Biochemist: The starting design is a nanobody against the Arm DNA-binding domain-containing protein of Bacteroides ovatus.

Target: MRQTFSLLFFLKKRQNHMEGLHPIMVRITINGESTEVSTGQKSLIANWNIRLHQCVGSSAKQTNLFLKSIRFRLNQIYYQQTLYGQMTTSKKVRDTFTGADKKCIIYYRYLNCIMRV

Nanobody: QVQLVESGGGSVQAGGSLRLSCAASGSTSDDYLMAWFRQAPGKGREGVAVIGSAGYVRDAVKGRFTISQDNAKNTLYLQMNSLKPEDTAMYYCAAVRVAYSGISGGGASGFDYWGQGTQVTVSS

Backbone model:
Amino acid sequence: MRQTFSLLFFLKKRQNHMEGLHPIMVRITINGESTEVSTGQKSLIANWNIRLHQCVGSSAKQTNLFLKSIRFRLNQIYYQQTLYGQMTTSKKVRDTFTGADKKCIIYYRYLNCIMRV
Amino acid sequence: QVQLVESGGGSVQAGGSLRLSCAASGSTSDDYLMAWFRQAPGKGREGVAVIGSAGYVRDAVKGRFTISQDNAKNTLYLQMNSLKPEDTAMYYCAAVRVAYSGISGGGASGFDYWGQGTQVTVSS
Repeated sequence: MRQTFSLLFFLKKRQNHMEGLHPIMVRITINGESTEVSTGQKSLIANWNIRLHQCVGSSAKQTNLFLKSIRFRLNQIYYQQTLYGQMTTSKKVRDTFTGADKKCIIYYRYLNCIMRV
Repeated sequence: QVQLVESGGGSVQAGGSLRLSCAASGSTSDDYLMAWFRQAPGKGREGVAVIGSAGYVRDAVKGRFTISQDNAKNTLYLQMNSLKPEDTAMYYCAAVRVAYSGISGGGASGFDYWGQGTQVTVSS
């Protein structure tokens, strides 16, 4: 059976805080069911490109690299959990991400596990 | 796009070891997630290992197989120890582009690029 998997990075707008830094979240959607988890990164609304789902401006490079490492890690978890062709859920992927990765630096894992050709 | 070429297969007695390699070449601008699959005669392709910080492997080969890669050489490895006759299969290197979100399958259907395979034969 074919599963669908998608990730979306977005800013979580805070009530009464239209200015200042807003948390960057990732929405994990598997087979139409979603969960959201914090990336631990923040951005000004003015520095967030909704169409590109990433930061823009003078400090965007560091933040966007970290977001790419989260994307890579979430993909890794998805493919690990579906290795035998079995189904998974957005909650299972989130639980693995938050439980296992709390003690690990995602950026170093990204650099060591990516094949860039 | 990316091209994958496996090597290191061959015949070995049960209990022996082999190291498979997968050389990746092609576009330099994309990030790829790499994995090993295998296919025994009359069966579908099944996942063996997916690259990760600790290297995830299927239960049947846990403790015997280790996945790793050398990014400087664009090469993925599968170290296979304590080989058993049931490990006999064609082994495939696979890759999927890690870009923005999109539709992905599970198991083999989730991977877009495949090598031609390398045969591993384990005799008793």

How does it sit?

Structural biologist: The structures and every shift in binding are computed, not measured. Numbering is sequential along each chain. The binder's Leu33, Val50, Val96, Val98 and Phe111 cover a target helix bearing Arg71, Phe72, Asn75, Gln76, Tyr79, Gln80 and Leu83. CDR1 and nearby framework meet the target's C-terminal tail, while CDR3 reaches its N-terminal strand.

Biochemist: The first trial changes the binder's tyrosine 32 to leucine, isoleucine 51 to leucine and glycine 106 to leucine. What happens?

Structural biologist: Predicted binding is much weaker. Originally, the backbones of Tyr32 in CDR1 and Ile51 in CDR2 hydrogen-bond to target Met115 and Gln76 respectively, and Gly106 in CDR3 grazes the helix. The variant has no reliable placement, so the cause is unclear.

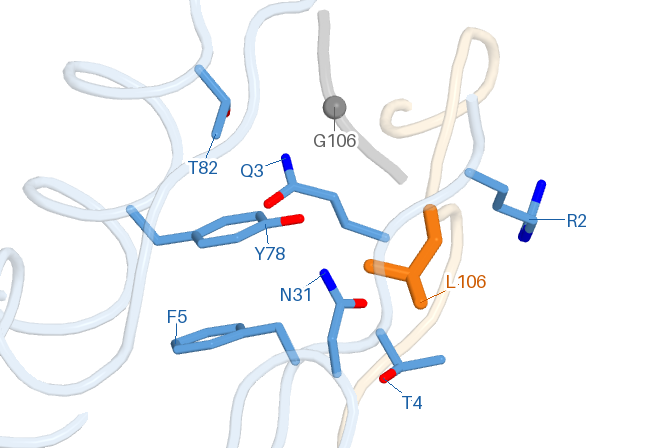
Glycine 106 to leucine, overlaid on the earlier pose near target Tyr78 and Thr82, with the old residue gray, the new orange and the target blue. Throughout, dashed lines are the polar contacts of just the one model drawn; the text follows the consensus of the predictions, so the two can differ.

Biochemist: What about tyrosine 32 to serine, tyrosine 100 to phenylalanine and phenylalanine 111 to threonine?

Structural biologist: The modelled interaction gets far weaker, and no convincing pose emerges. These binder rings had rested on target Val117, Arg71 and Tyr79 respectively. Losing two of them probably sacrifices considerable packing.

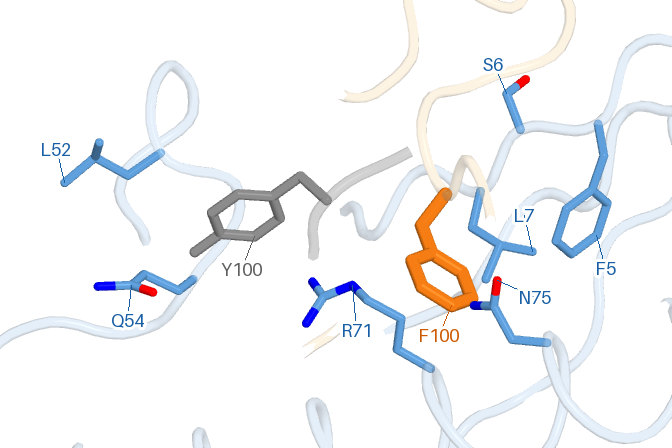
Tyrosine 100 to phenylalanine, overlaid on the earlier pose near target Leu7 and Arg71.

Biochemist: And isoleucine 103 to threonine?

Structural biologist: Predicted affinity increases, and this becomes the working design. In CDR3, isoleucine only skimmed target residues 2 to 5. Threonine lies against target Arg2, and binder Val98 gains a backbone hydrogen bond to target Arg71. A smaller, polar side chain plausibly suits this largely polar stretch.

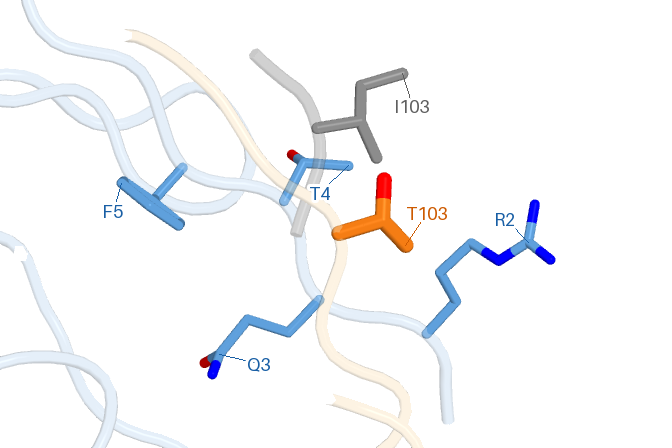
Isoleucine 103 to threonine, beside target Arg2, Gln3, Thr4 and Phe5.

Biochemist: How about leucine 33 to tyrosine, serine 53 to arginine and phenylalanine 111 to tyrosine?

Structural biologist: The combination is predicted to be very damaging, leaving the binder's position uncertain. Binder Ser53 hardly touched the target, but Leu33 and Phe111 both pressed against target Tyr79. That packing may have little room for hydroxyl groups.

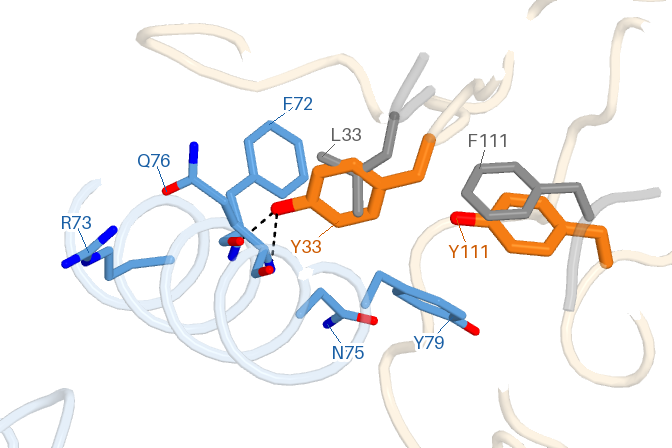
Leucine 33 and phenylalanine 111 each to tyrosine, with target Phe72, Gln76 and Tyr79.

Biochemist: Leucine 33 to phenylalanine, tyrosine 56 to glutamine and serine 104 to asparagine?

Structural biologist: Predicted affinity decreases sharply. Binder residue 33 loses target Tyr79, residue 56 loses its hydrogen bond to target Gln80, and residue 104 stops pairing with the backbone of target Gln3. Any of these could contribute.

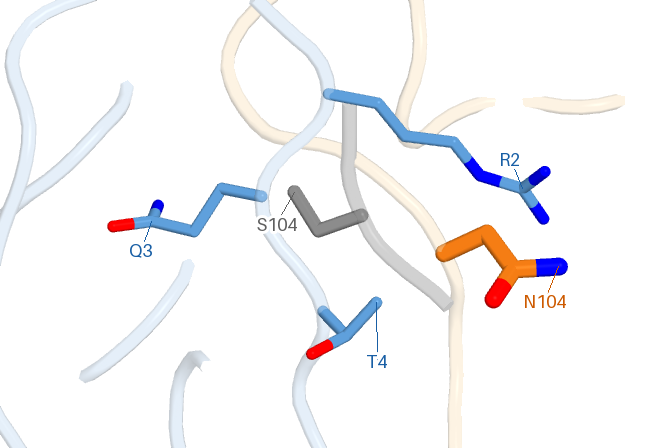
Serine 104 to asparagine near target Arg2, Gln3 and Thr4, with the old binder overlaid on the new pose.

Biochemist: What follows from tyrosine 32 to valine, glycine 52 to tyrosine and glycine 107 to threonine?

Structural biologist: The modelled interaction gets weaker. The binder sits differently, with its new Tyr52 against target Phe72, Asn75 and Gln76, but its residues 32 and 107 give up backbone bonds to target Met115 and Thr82. The added packing apparently fails to compensate.

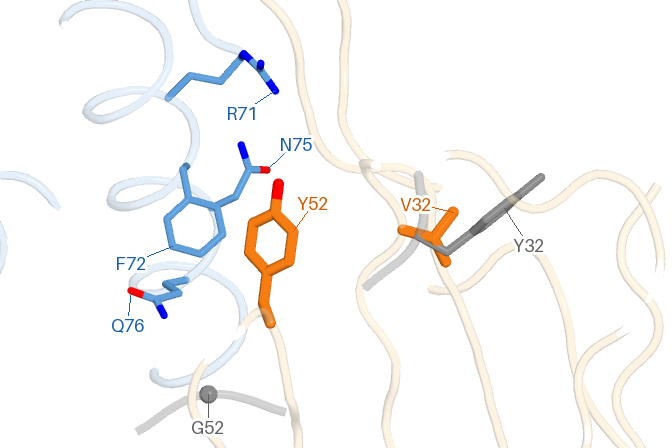
Glycine 52 to tyrosine and tyrosine 32 to valine in the new pose, with target Phe72, Asn75 and Gln76.

Biochemist: And threonine 28 to isoleucine, glycine 52 to tyrosine and serine 53 to tyrosine?

Structural biologist: Predicted binding is far weaker. Both CDR2 tyrosines reach target Phe72, replacing small residues that made only glancing contacts, while Ile28 has no steady partner. The pose shifts and binder Leu33 loses that same phenylalanine, suggesting the rings displace existing packing.

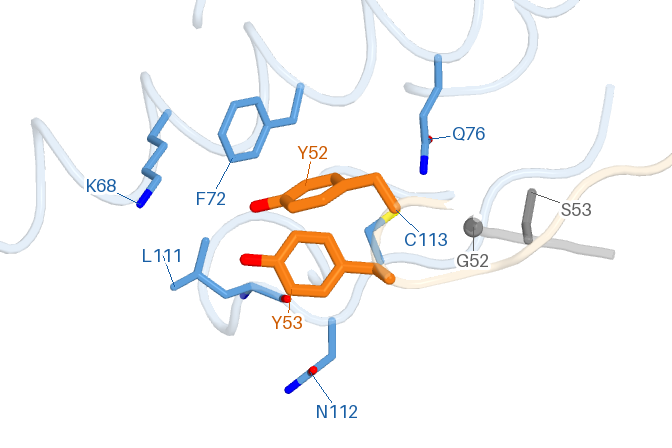
Serine 53 and glycine 52 each to tyrosine in the new pose, with target Phe72, Gln76 and Leu111.

Biochemist: What does aspartate 30 to serine do alone?

Structural biologist: It is predicted to be damaging. This CDR1 residue goes from brushing the target's tail to brushing its Phe72. Binder Asp31 loses its salt bridge to target Arg116, and binder Tyr32 and Met34 release target Met115, so the cost seems indirect.

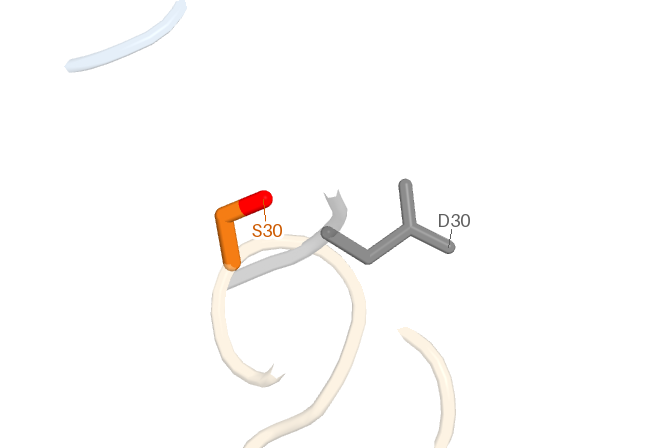
Aspartate 30 to serine, with no target residue near enough to draw.

Biochemist: Valine 57 to phenylalanine, glycine 102 to tryptophan and glycine 105 to methionine?

Structural biologist: The modelled interaction gets much weaker. Binder residues 57 and 102 lose backbone hydrogen bonds to target Tyr84 and Phe5. In a shifted pose, the tryptophan lies against target Arg73, Ile106 and Arg109, while the other newcomers make little contact. The added bulk may draw CDR3 off the strand.

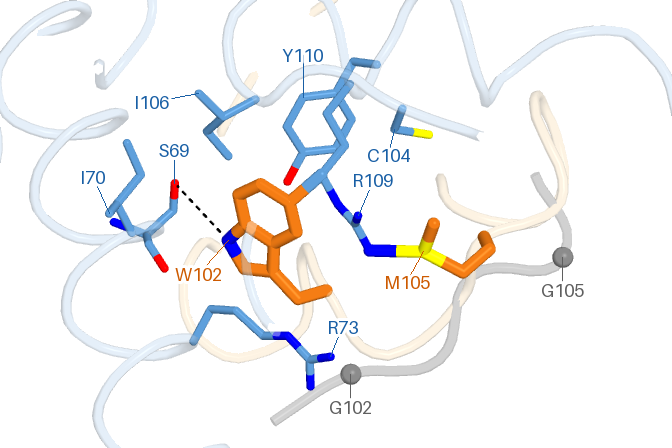
Glycine 102 to tryptophan and glycine 105 to methionine in the new pose, with target Arg73, Ile106 and Arg109.

Biochemist: How do tyrosine 32 to lysine, serine 53 to valine and threonine 103 to isoleucine fare?

Structural biologist: Predicted affinity decreases. The binder shifts, its Val53 settling against target Arg73 and Met115 as its residue 32 loses the backbone bond to that methionine. Binder Ile103 still contacts target Arg2, so the reversal's share is unclear.

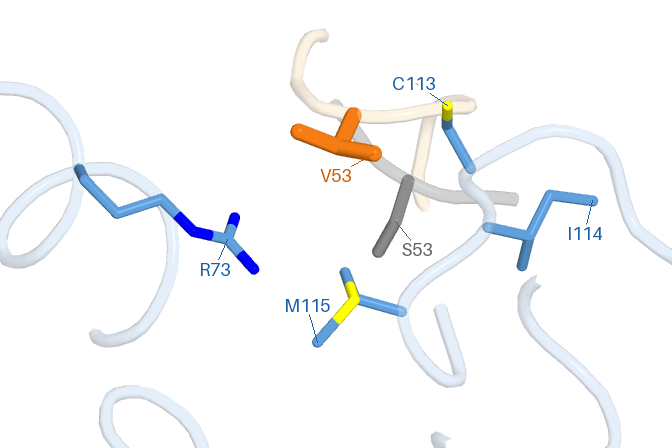
Serine 53 to valine in the new pose, with target Arg73 and Met115.

Biochemist: And threonine 28 to isoleucine, aspartate 30 to serine and glycine 102 to arginine?

Structural biologist: Predicted binding is stronger, and all three enter the working design. Binder Arg102 keeps glycine's backbone pairing with target Phe5, and neighbouring Thr103 adds a backbone bond to target Arg2. Binder Ile28 makes no lasting contact, and CDR1 again loses tail contacts. Since Ser30 alone was unfavorable, its companions presumably compensate, perhaps because arginine, being less flexible in its backbone than glycine, steadies CDR3.

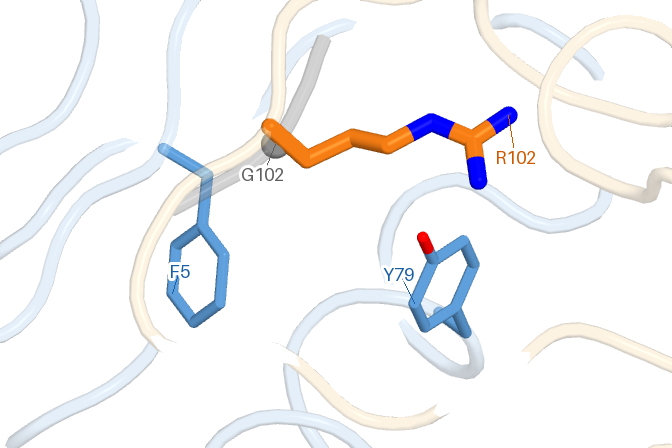
Glycine 102 to arginine, with target Phe5 and Tyr79.

Biochemist: What about serine 29 to asparagine, glycine 52 to valine and valine 98 to methionine?

Structural biologist: That set is predicted to be damaging. Binder residue 29 still has no steady contact, and Val52 gains packing against target Gln76. Binder Met98 bonds to target Arg71 through the backbone but loses valine's packing there, and Thr103's backbone bond to target Arg2 disappears. The larger side chains may disturb a close fit.

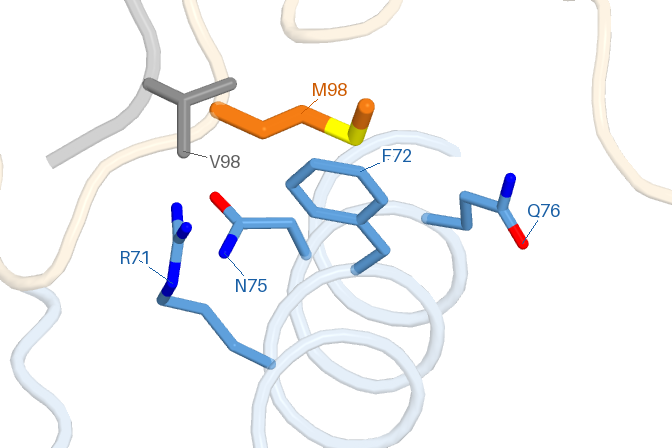
Valine 98 to methionine, with target Arg71, Phe72 and Asn75.

Biochemist: Serine 101 to valine?

Structural biologist: Predicted affinity decreases greatly. This CDR3 serine lay against target Ser6, and the variant cannot be placed with confidence. Valine branches right beside the backbone, which might hinder the loop's fit along the strand.

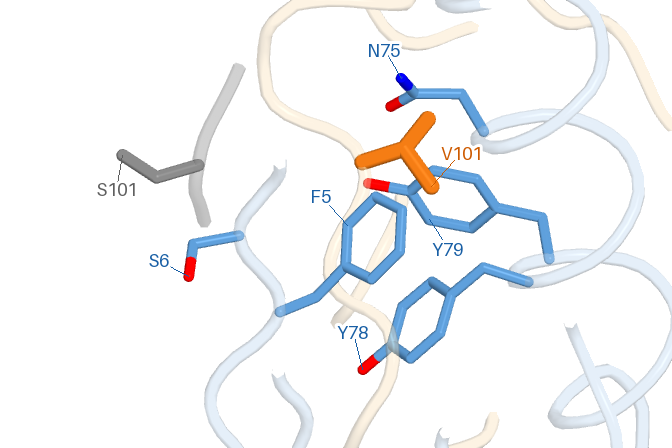
Serine 101 to valine, overlaid on the earlier pose near target Phe5, Ser6 and Asn75.

Biochemist: And tyrosine 56 to arginine, serine 101 to arginine and glycine 106 to proline?

Structural biologist: The modelled interaction gets stronger, making this the working design. Where glycine hardly touched, binder Pro106 nestles against target Gly85 and Met87, and binder Thr103 gains a hydrogen bond to target Thr4. Binder Arg56 gives up target Gln80 and Leu83, and Arg101 only skims the strand. Proline's packing and rigidity are a plausible explanation, though no trial isolates it.

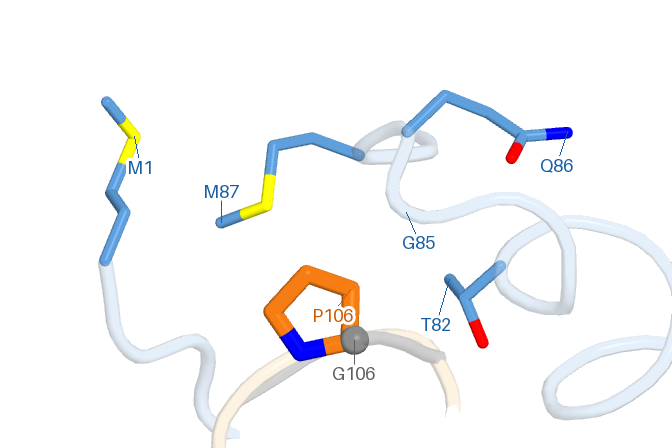
Glycine 106 to proline, with target Thr82, Gly85 and Met87.

Biochemist: What does arginine 101 to proline do?

Structural biologist: Predicted binding is much weaker. The pose shifts, and the proline grazes target Arg71 instead of the strand. Binder Ala99 and Tyr100 lose backbone bonds to target Asn75 and Leu7. Proline restricts the backbone and lacks an amide hydrogen, which probably disrupts strand pairing here.

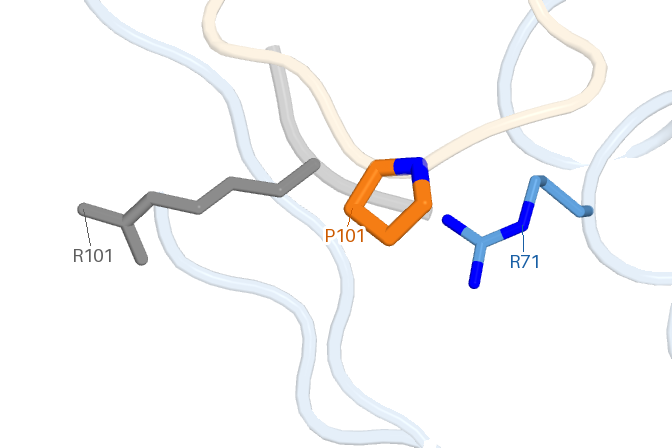
Arginine 101 to proline in the new pose, with target Arg71.

Biochemist: Phenylalanine 111 to leucine?

Structural biologist: This change is predicted to be highly damaging. The CDR3 ring had rested on target Tyr79, and without it no dependable pose remains. Leucine is also hydrophobic, so the ring's size and flat shape seem to matter.

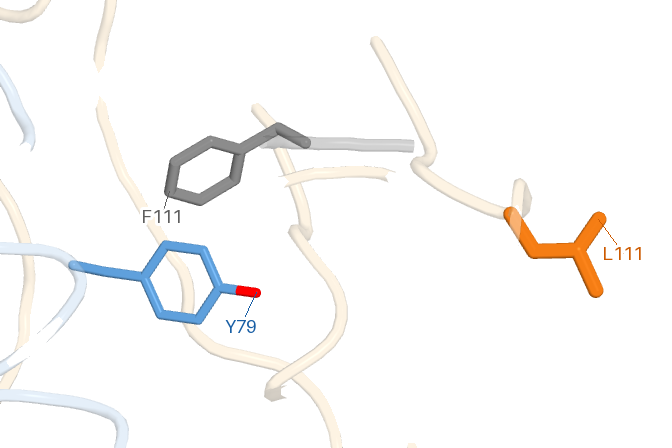
Phenylalanine 111 to leucine, overlaid on the earlier pose beside target Tyr79.

Biochemist: And arginine 102 to lysine, proline 106 to lysine and phenylalanine 111 to valine?

Structural biologist: Predicted affinity decreases steeply, with no trustworthy pose. The replaced residues had engaged the target's Phe5 backbone, its Gly85 and Met87, and its Tyr79. Losing binder Phe111 could be enough, judging by the leucine trial.

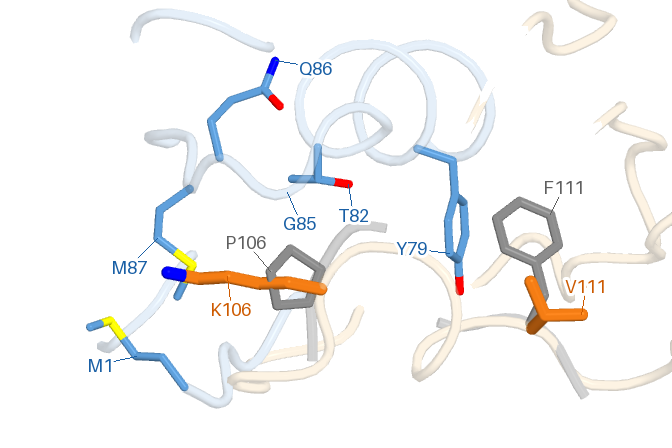
Proline 106 to lysine and phenylalanine 111 to valine, overlaid on the earlier pose near target Tyr79, Gly85 and Met87.

Biochemist: Which design comes out best overall?

Structural biologist: This one: QVQLVESGGGSVQAGGSLRLSCAASGSISSDYLMAWFRQAPGKGREGVAVIGSAGRVRDAVKGRFTISQDNAKNTLYLQMNSLKPEDTAMYYCAAVRVAYRRTSGPGASGFDYWGQGTQVTVSS

It carries Ile28, Ser30, Arg56, Arg101, Arg102, Thr103 and Pro106. Its predicted binding is far stronger than the starting design's, and its interface is modelled with confidence.

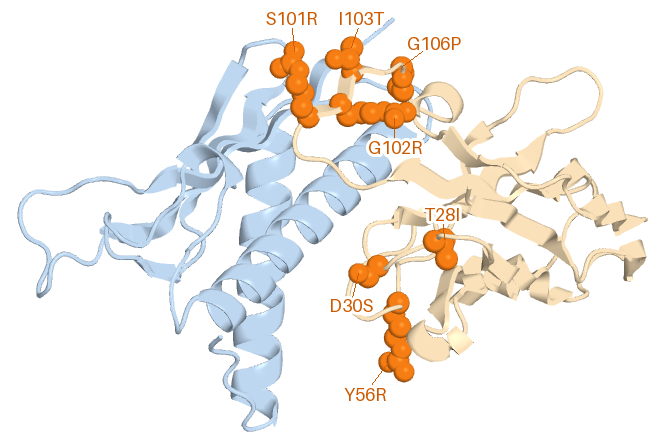
The final complex, with the target pale blue, the binder pale orange and the changed side chains as orange spheres.

Biochemist: So what does this target want from a binder?

Structural biologist: The predictions favor hydrophobic cover for its helix: binder Leu33, Val96 and especially Phe111 around target Tyr79, binder Val98 against target Arg71 and Phe72, and binder Phe37 and Val50 on target Leu83.

They also favor backbone pairing along the strand, from binder Tyr100, Arg102 and Ser104 to target Leu7, Phe5 and Gln3. A small polar threonine suits binder position 103, and proline appears to suit 106. Contacts with the target's tail seem dispensable.

In the binder, the predictions argue against replacing Phe111 or putting valine or proline at 101. Larger residues at 33 and 52 also look unfavorable, though that evidence comes only from combined changes.